The target was an Lrp/AsnC ligand binding domain-containing protein from Micrococcaceae: MTRLENEVLDNPDRRIPPAALGYGLLSFIELHVDQRYLEEITAKLATIPEVLEAHGLTGNADILVRVAAKDAEQLFRVHGQLLHIDGVNRADSALSMAQLVPYRTTALLRHSLQTSSQ

The starting binder was an antibody Fv: VH: EVQLQQSGPELVRPGASMKISCKASGYTFTYYFMNWVKQSHGKNLEWIGLIMISAALASYNQKFKGKATLTVDKSSSTAYMELLSLTSEDSAVYYCARFDFGKYGNYKIDYWGQGTTLTVSS VL: QAVVTQESALTTSPGETVTLTCRSSTGAVGDDMYANWVQEKPDHLFTGLIGGTSNRIPGVPARFSGSLIGDKAALTITGAQTEDEAIYFCALFDVPHFVFGGGTKLTVL

Here is the predicted structure of the unmutated complex.
């Protein structure tokens, strides 16, 4: 139990919702990239404050990026910034209309504890 | 074959609203952006706005904020522009125009709709 | 609000090279403005020619080329043909806004 608490507790910045910082638009951007540039792309993505997280994928898109923006114009600018990264060939944005299930790990923890006590 | 088919000409009264459609075919609709452009009296082009189809998110010329609203229906591959509170100054030909905002030589306004003539009569 | 300025009219002859220019009121036109060139022929027939400063749209004849010359975007027609008589619009994309120029009427005599 102590190991789980120490190993899985996130930094405080994961607890601040982007909307509380005035970033009310949430978008998921699918990137199609030249894999030879993946390290360069990762480094550049990390410099963009609107990029909340990015994941490498095995599907049709190569990278899924979670982006927060204050308004539509900022989202357009971030889209352009992503396209300017060497090795990025295409970006497709989808605006989050609603958060249907929030990010949470408490259900996993509860489930893990319950199955060990059956 | 890429085609942009706009709705037909409209005659409307001052103060009314109207909605122009632009149906896309021959390509993957959500991979592109759509511009809307006004041509007054067959001469000057005025940019109204641009919609990022995948996000259904629009950017407007400041002059047209409150006048125009851009939307899309992804399931029918159709872009829409609604014009509000029409006056005689809104009488013009309106175009949708596809924009490929991609890297490596894709930054192109390549295909245009046939235009929709709007006449606002007093 | 940015203003995009083009020559109002130019005259050329078949076989000649002609260059149309596109200037922005906000400063020098660079590749970050993604200059587009669009042709209007009679009966409101609009055709894209060039995007991203220099990139020809598929099917556009090779005599059309786009570039930056000094502080301006330029459309060059090398070996103009009579069918090139049209109005040519420049559009600049200062993300996320486009601005169209007033158009250049090209006459080929």
């Amino acid at each position: 139990m102590t190991r789980l608490e120490n190993e899985v507790l996130d930094n405080p910045d994961r607890r601040i919702p982007p909307a509380a910082l005035g970033y009310g638009l949430l978008s998921f951007i699918e990137l199609h990239v030249d894999q030879r540039y993946l390290e360069e792309i990762t480094a550049k993505l990390a410099t963009i404050p609107e990029v909340l997280e990015a994941h490498g994928l095995t599907g049709n898109a190569d990278i899924l990026v979670r982006v927060a923006a204050k308004d539509a114009e900022q989202l357009f600018r971030v889209h352009g910034q992503l396209l300017h990264i060497d090795g990025v060939n295409r970006a497709d944005s989808a605006l989050s209309m609603a958060q249907l299930v929030p990010y949470r790990t408490t259900a996993l923890l509860r489930h893990s504890l319950q199955t060990s006590s059956q | 074959e890429v085609q942009l088919q706009q709705s037909g000409p409209e005659l409307v009264r001052p103060g009314a609203s109207m909605k122009i459609s632009c149906k896309a075919s021959g390509y993957t609709f959500t991979y592109y952006f759509m511009n809307w452009v006004k041509q007054s009296h067959g001469k000057n082009l005025e940019w109204i706005g641009l919609i990022m189809i995948s996000a259904a998110l629009a950017s407007y010329n400041q002059k047209f904020k409150g006048k125009a609203t851009l939307t899309v229906d992804k399931s029918s591959s159709t872009a829409y522009m609604e014009l509000l509170s029409l006056t005689s100054e809104d009488s013009a030909v309106y175009y949708c125009a596809r924009f490929d905002f991609g890297k490596y030589g894709n930054y192109k306004i390549d295909y245009w709709g046939q235009g929709t003539t709007l006449t606002v009569s007093s | 609000q940015a203003v995009v300025t083009q020559e109002s009219a130019l005259t050329t002859s078949p076989g000649e090279t002609v260059t149309l220019t596109c200037r922005s009121s906000t400063g020098a036109v660079g590749d970050d403005m993604y200059a587009n060139w669009v042709q209007e022929k009679p009966d409101h027939l609009f055709t894209g020619l060039i995007g991203g400063t220099s990139n020809r749209i598929p099917g556009v004849p090779a005599r059309f080329s786009g570039s930056l010359i000094g502080d301006k975007a330029a459309l060059t027609i090398t070996g103009a043909q009579t069918e090139d008589e049209a109005i040519y619009f420049c559009a600049l994309f200062d993300v996320p806004h486009f601005v169209f120029g007033g158009g250049t009427k090209l006459t080929v005599l």

The site combined a helical face of the target, running from Ala72 to His84, with the following loop and a strand bearing Arg90, Asp92 and Ser93. The heavy chain reached both helix and strand, while the light chain met the helix. Residues are numbered sequentially along each chain. Every structure and every effect on binding described here was computed rather than measured.

The first round changed heavy-chain Ser54 to Val, and the variant was expected to fall far short of the starting design in binding. The serine had hydrogen-bonded to the backbone of target Ser93. No reliable pose emerged, but valine lacks a hydroxyl, so losing that bond was a plausible cause.

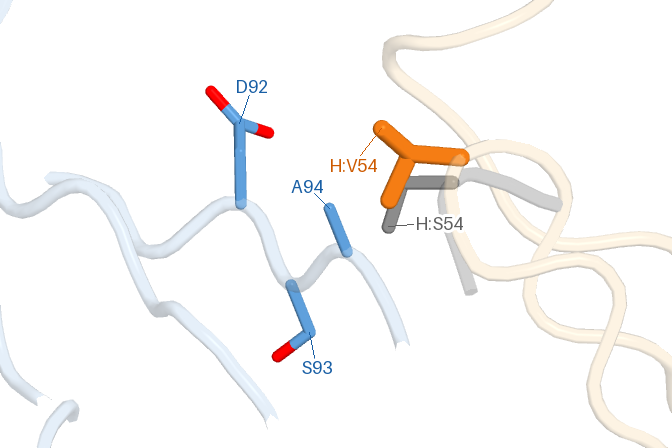
Heavy-chain Ser54 to Val, laid onto the earlier pose near target Asp92, Ser93 and Ala94, with the old side chain gray, the new one orange and target residues blue. Each close-up shows one of several predicted models, with close polar atoms joined by dashes; the text follows the consensus of the predictions, so the two can differ.

With heavy-chain Tyr31 changed to Asp, the binder was predicted to bind about as before. The tyrosine had rested against target Arg90 and hydrogen-bonded to it through the backbone. Aspartate replaced that bond with a salt bridge but lay close to the like charge of target Asp92, which may have cancelled the benefit. The starting design remained the current lead.

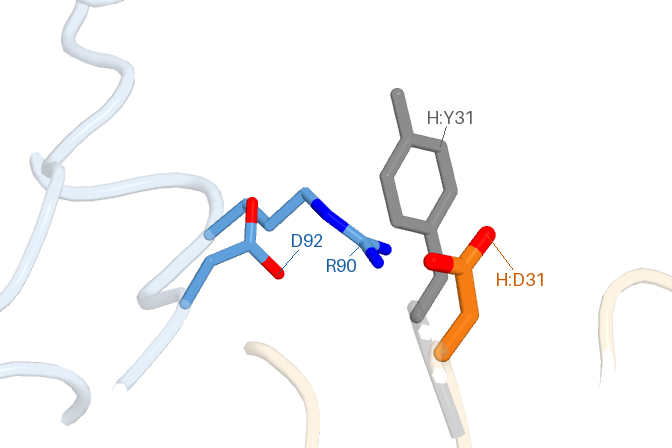
Heavy-chain Tyr31 to Asp, with target Arg90 and Asp92.

The binder bearing heavy-chain Met52 to Val was modelled to stick far worse than the current lead. Methionine had lain against target Phe76 and His79. The variant could not be placed with confidence; a short, branched side chain probably could not reach those rings.

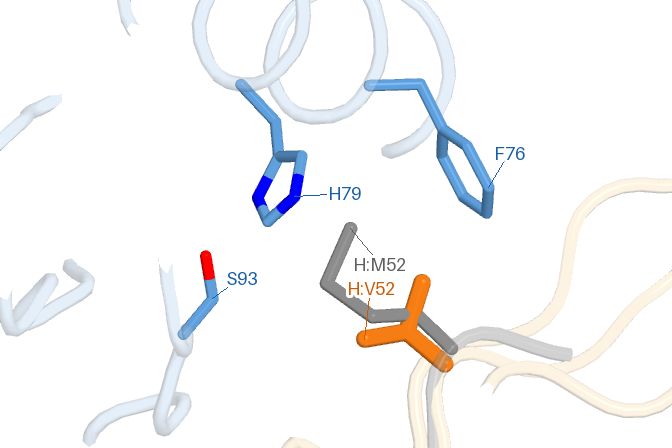
Heavy-chain Met52 to Val, laid onto the earlier pose near target Phe76, His79 and Ser93.

Carrying heavy-chain Ser59 to Gly, the binder formed a weaker predicted interaction than the current lead. Serine had touched target Phe76. The new pose was uncertain, though glycine would remove that contact and might loosen the local backbone.

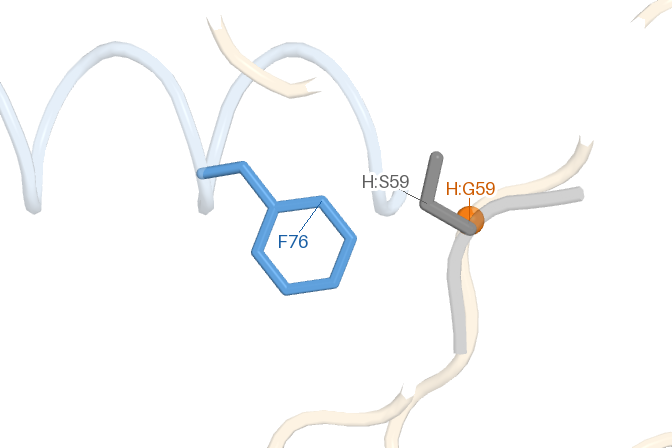
Heavy-chain Ser59 to Gly, with target Phe76.

After light-chain Pro96 to Val, computed binding was far worse than that of the current lead. Proline had nestled against target Glu73 and Phe76. No dependable pose was found. Since valine is also small and nonpolar, the loss may have reflected the ring's shape or its restraint of the loop.

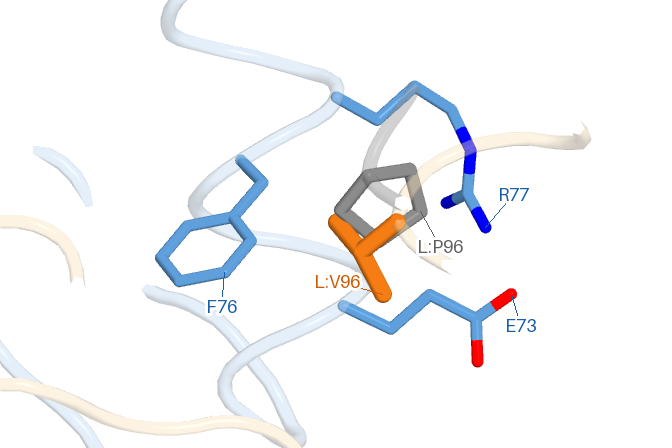
Light-chain Pro96 to Val, with target Glu73, Phe76 and Arg77.

Given heavy-chain Ser59 to Met together with light-chain Tyr34 to Leu, the variant was expected to fall short of the current lead. Methionine might have crowded target Phe76, and leucine could not reproduce the tyrosine's hydrogen bond to target His84. With the pose unresolved and the substitutions paired, neither could be singled out.

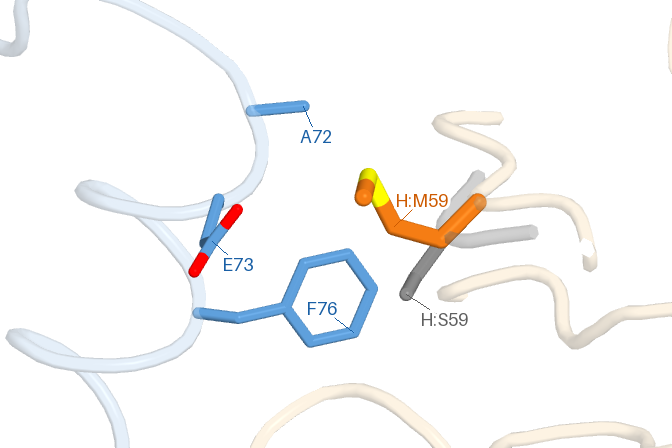
Heavy-chain Ser59 to Met, with target Ala72, Glu73 and Phe76.

When heavy-chain Phe33 was changed to Trp, the binder was predicted to bind more readily, and it became the current lead. Both side chains lay against target Phe76 and His79, but the broader indole may have covered them more fully. Heavy-chain Met52 also reached target Ser93, while heavy-chain Lys103 lost its hydrogen bond to the backbone of target Leu83.

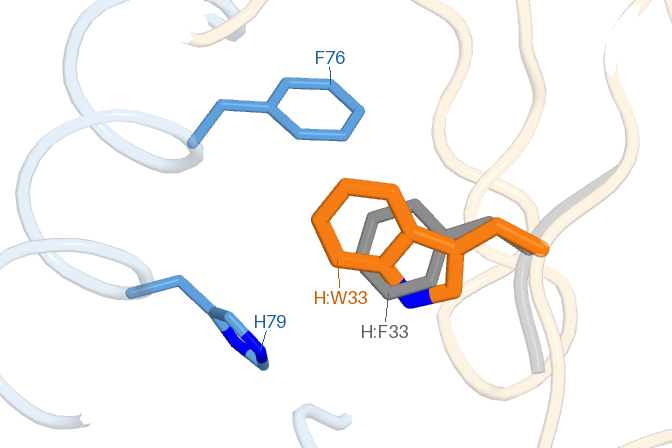
Heavy-chain Phe33 to Trp, with target Phe76 and His79.

The binder bearing heavy-chain Lys103 to Tyr was modelled to stick about as well as the current lead. Lysine had hydrogen-bonded to the backbone of target Ile85 and Val88, whereas tyrosine leaned on target Arg90. Neighboring binder residues gained backbone hydrogen bonds to target His79, Asn89 and Ala91, perhaps in compensation. The substitution was not retained.

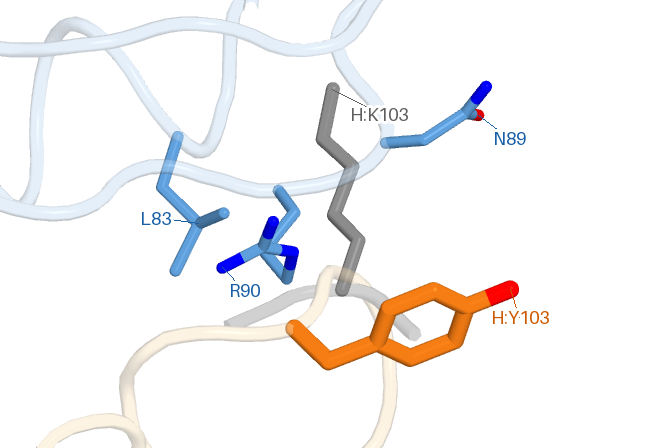
Heavy-chain Lys103 to Tyr, with target Leu83, Asn89 and Arg90 and the old binder laid onto the new pose.

Carrying light-chain Tyr34 to Lys, the binder formed a predicted interaction that roughly matched the current lead's, and the lead stood. The tyrosine's hydrogen bond to target His84 disappeared, and the new lysine found no lasting partner. Heavy-chain Lys103 now lay against that histidine instead. The bond therefore seemed dispensable in this setting.

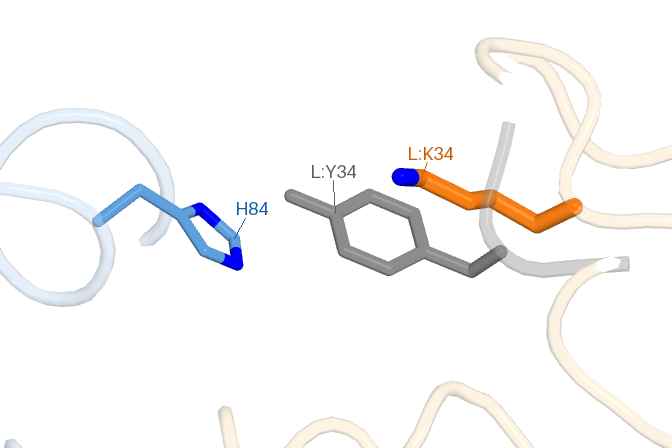
Light-chain Tyr34 to Lys, with target His84.

After heavy-chain Ala55 to Pro and light-chain His97 to Lys, computed binding was far worse than that of the current lead. The alanine had only grazed target Ser93, Ala94 and Leu95, while the histidine had hydrogen-bonded to target Glu73. The variant yielded no trustworthy pose. Proline, rigid and lacking a backbone NH, might have fitted poorly beside the strand, or lysine might have missed the histidine's geometry despite its suitable charge.

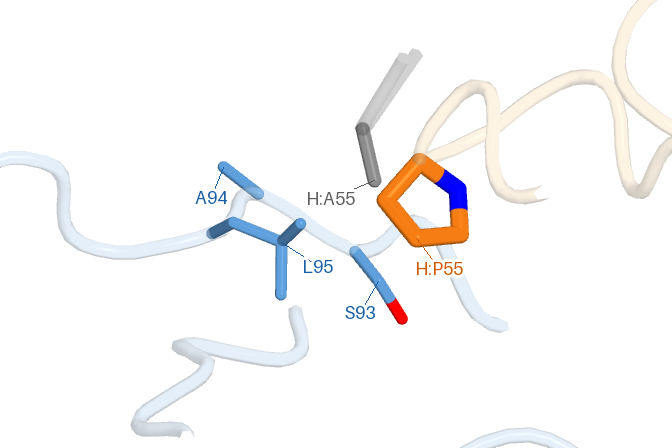
Heavy-chain Ala55 to Pro, with target Ser93, Ala94 and Leu95.

Given heavy-chain Lys103 to Met, the variant was expected to roughly equal the current lead, and it was set aside. Methionine gave up the lysine's hydrogen bonds and merely brushed target Leu83, Asn89 and Arg90. As with tyrosine, neighboring binder residues gained backbone bonds to target His79 and Ala91, suggesting that this loop could adapt to different side chains.

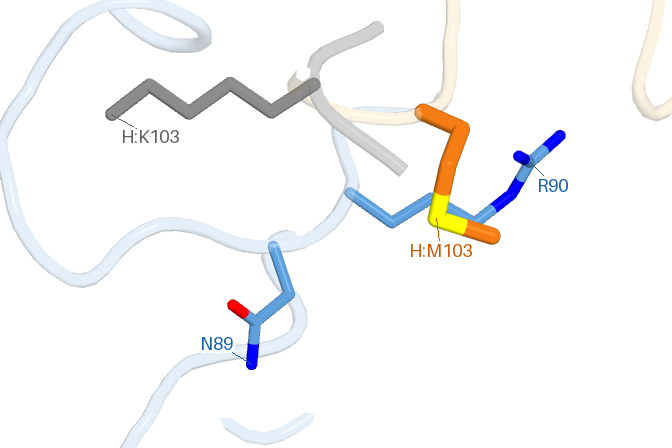
Heavy-chain Lys103 to Met, with target Asn89 and Arg90 and the old binder laid onto the new pose.

With heavy-chain Thr30 to Arg and heavy-chain Phe101 to Met, the binder was predicted to bind more readily, and both substitutions entered the current lead. Threonine had made no persistent contact, but the long, positive arginine formed a salt bridge with target Asp92. Methionine kept the phenylalanine's contact with target Leu83 and relinquished those with His79 and Gly80. Heavy-chain Lys103 shifted its hydrogen bonding to target Asn89, and light-chain Val95 met target Arg77. The salt bridge was an attractive explanation, but neither substitution was tested alone.

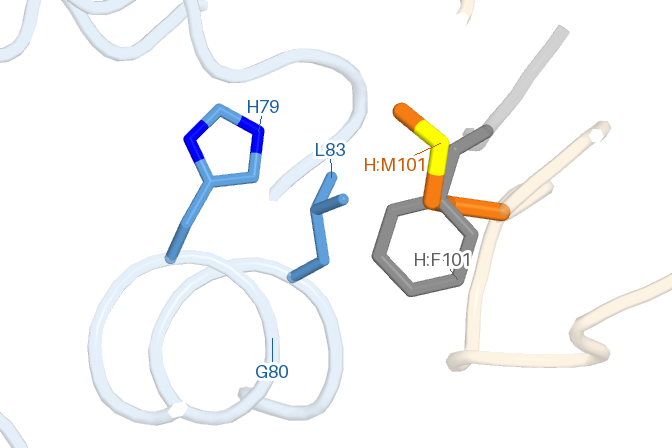
Heavy-chain Phe101 to Met, with target His79, Gly80 and Leu83.

The binder bearing heavy-chain Leu57 to Ile was modelled to stick about as well as the current lead, which was kept. Isoleucine preserved the contacts with target Ala72 and Leu75 but lost that with Phe76. This nonpolar patch apparently accepted either isomer.

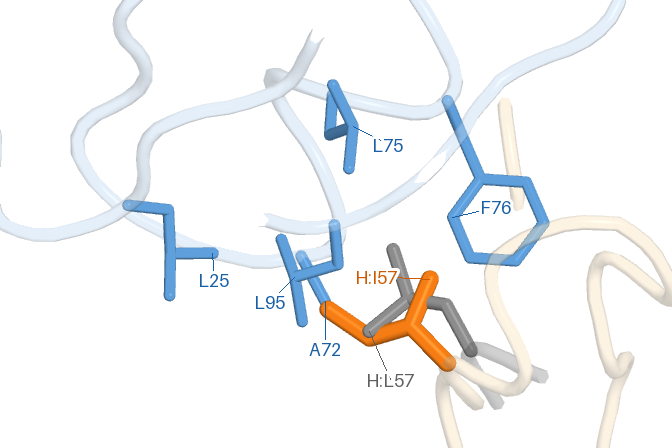
Heavy-chain Leu57 to Ile, with target Leu25, Ala72, Leu75, Phe76 and Leu95.

Carrying heavy-chain Tyr104 to Lys, the binder formed a predicted interaction much like that of the current lead. Tyrosine had rested on target Asp86. Lysine formed a salt bridge with it, and its backbone hydrogen-bonded to target Leu83 and His84. The contacts did not explain why no gain followed, and the tyrosine stayed.

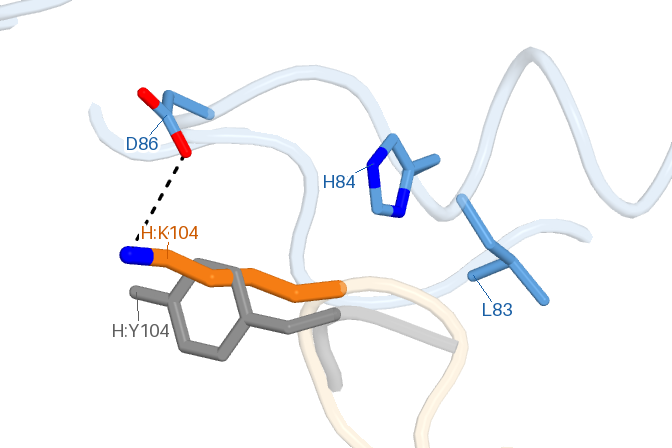
Heavy-chain Tyr104 to Lys, with target Leu83, His84 and Asp86.

After heavy-chain Trp33 to Phe, computed binding was better than that of the current lead, and the reversion was kept. Phenylalanine held the tryptophan's contacts with target Phe76 and His79 and also reached Leu83. Heavy-chain Asp100 gained a salt bridge with target Arg90, while heavy-chain Lys103 traded target Asn89 for a salt bridge with Asp86 and a backbone bond with Leu83. Because tryptophan had been favored earlier, the preferred ring probably depended on its surroundings, which now included heavy-chain Arg30 and Met101.

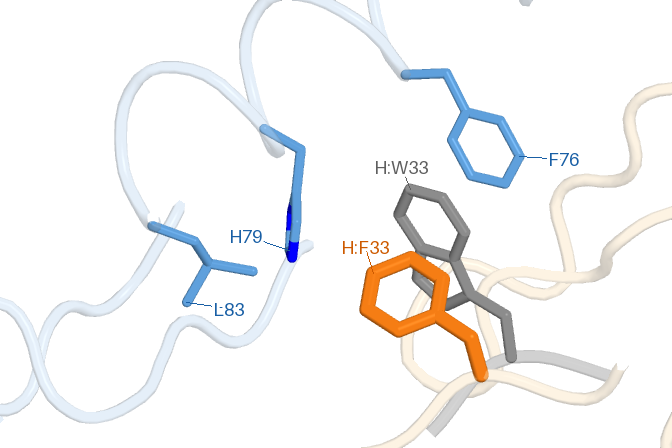
Heavy-chain Trp33 to Phe, with target Phe76, His79 and Leu83.

This variant was the best design overall: VH: EVQLQQSGPELVRPGASMKISCKASGYTFRYYFMNWVKQSHGKNLEWIGLIMISAALASYNQKFKGKATLTVDKSSSTAYMELLSLTSEDSAVYYCARFDMGKYGNYKIDYWGQGTTLTVSS VL: QAVVTQESALTTSPGETVTLTCRSSTGAVGDDMYANWVQEKPDHLFTGLIGGTSNRIPGVPARFSGSLIGDKAALTITGAQTEDEAIYFCALFDVPHFVFGGGTKLTVL

It differed from the start only by heavy-chain Thr30 to Arg and Phe101 to Met. Its predicted binding was far better, although the modelled interface carried only moderate confidence.

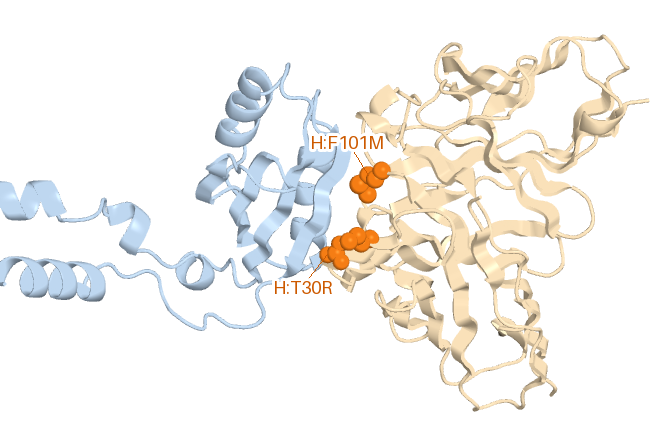
The final complex, with the target pale blue, the binder pale orange and the side chains that differ from the start as orange spheres.

The predictions favored close packing around target Phe76, His79 and Leu83, supplied by an aromatic ring at heavy-chain 33, methionine at heavy-chain 52, a small serine at heavy-chain 59 and proline at light-chain 96. Leucine or isoleucine at heavy-chain 57 covered target Ala72 and Leu75. On the strand, they favored serine at heavy-chain 54, within hydrogen-bonding reach of the backbone of target Ser93, and arginine at heavy-chain 30 facing target Asp92, the latter in combination with methionine at heavy-chain 101.

Heavy-chain 31, 103 and 104 and light-chain 34 tolerated the single substitutions tried, and a new salt bridge did not guarantee a predicted gain. The predictions disfavored valine at heavy-chain 52 or 54 or light-chain 96, and glycine at heavy-chain 59. They also counted against heavy-chain Met59 paired with light-chain Leu34, and heavy-chain Pro55 paired with light-chain Lys97.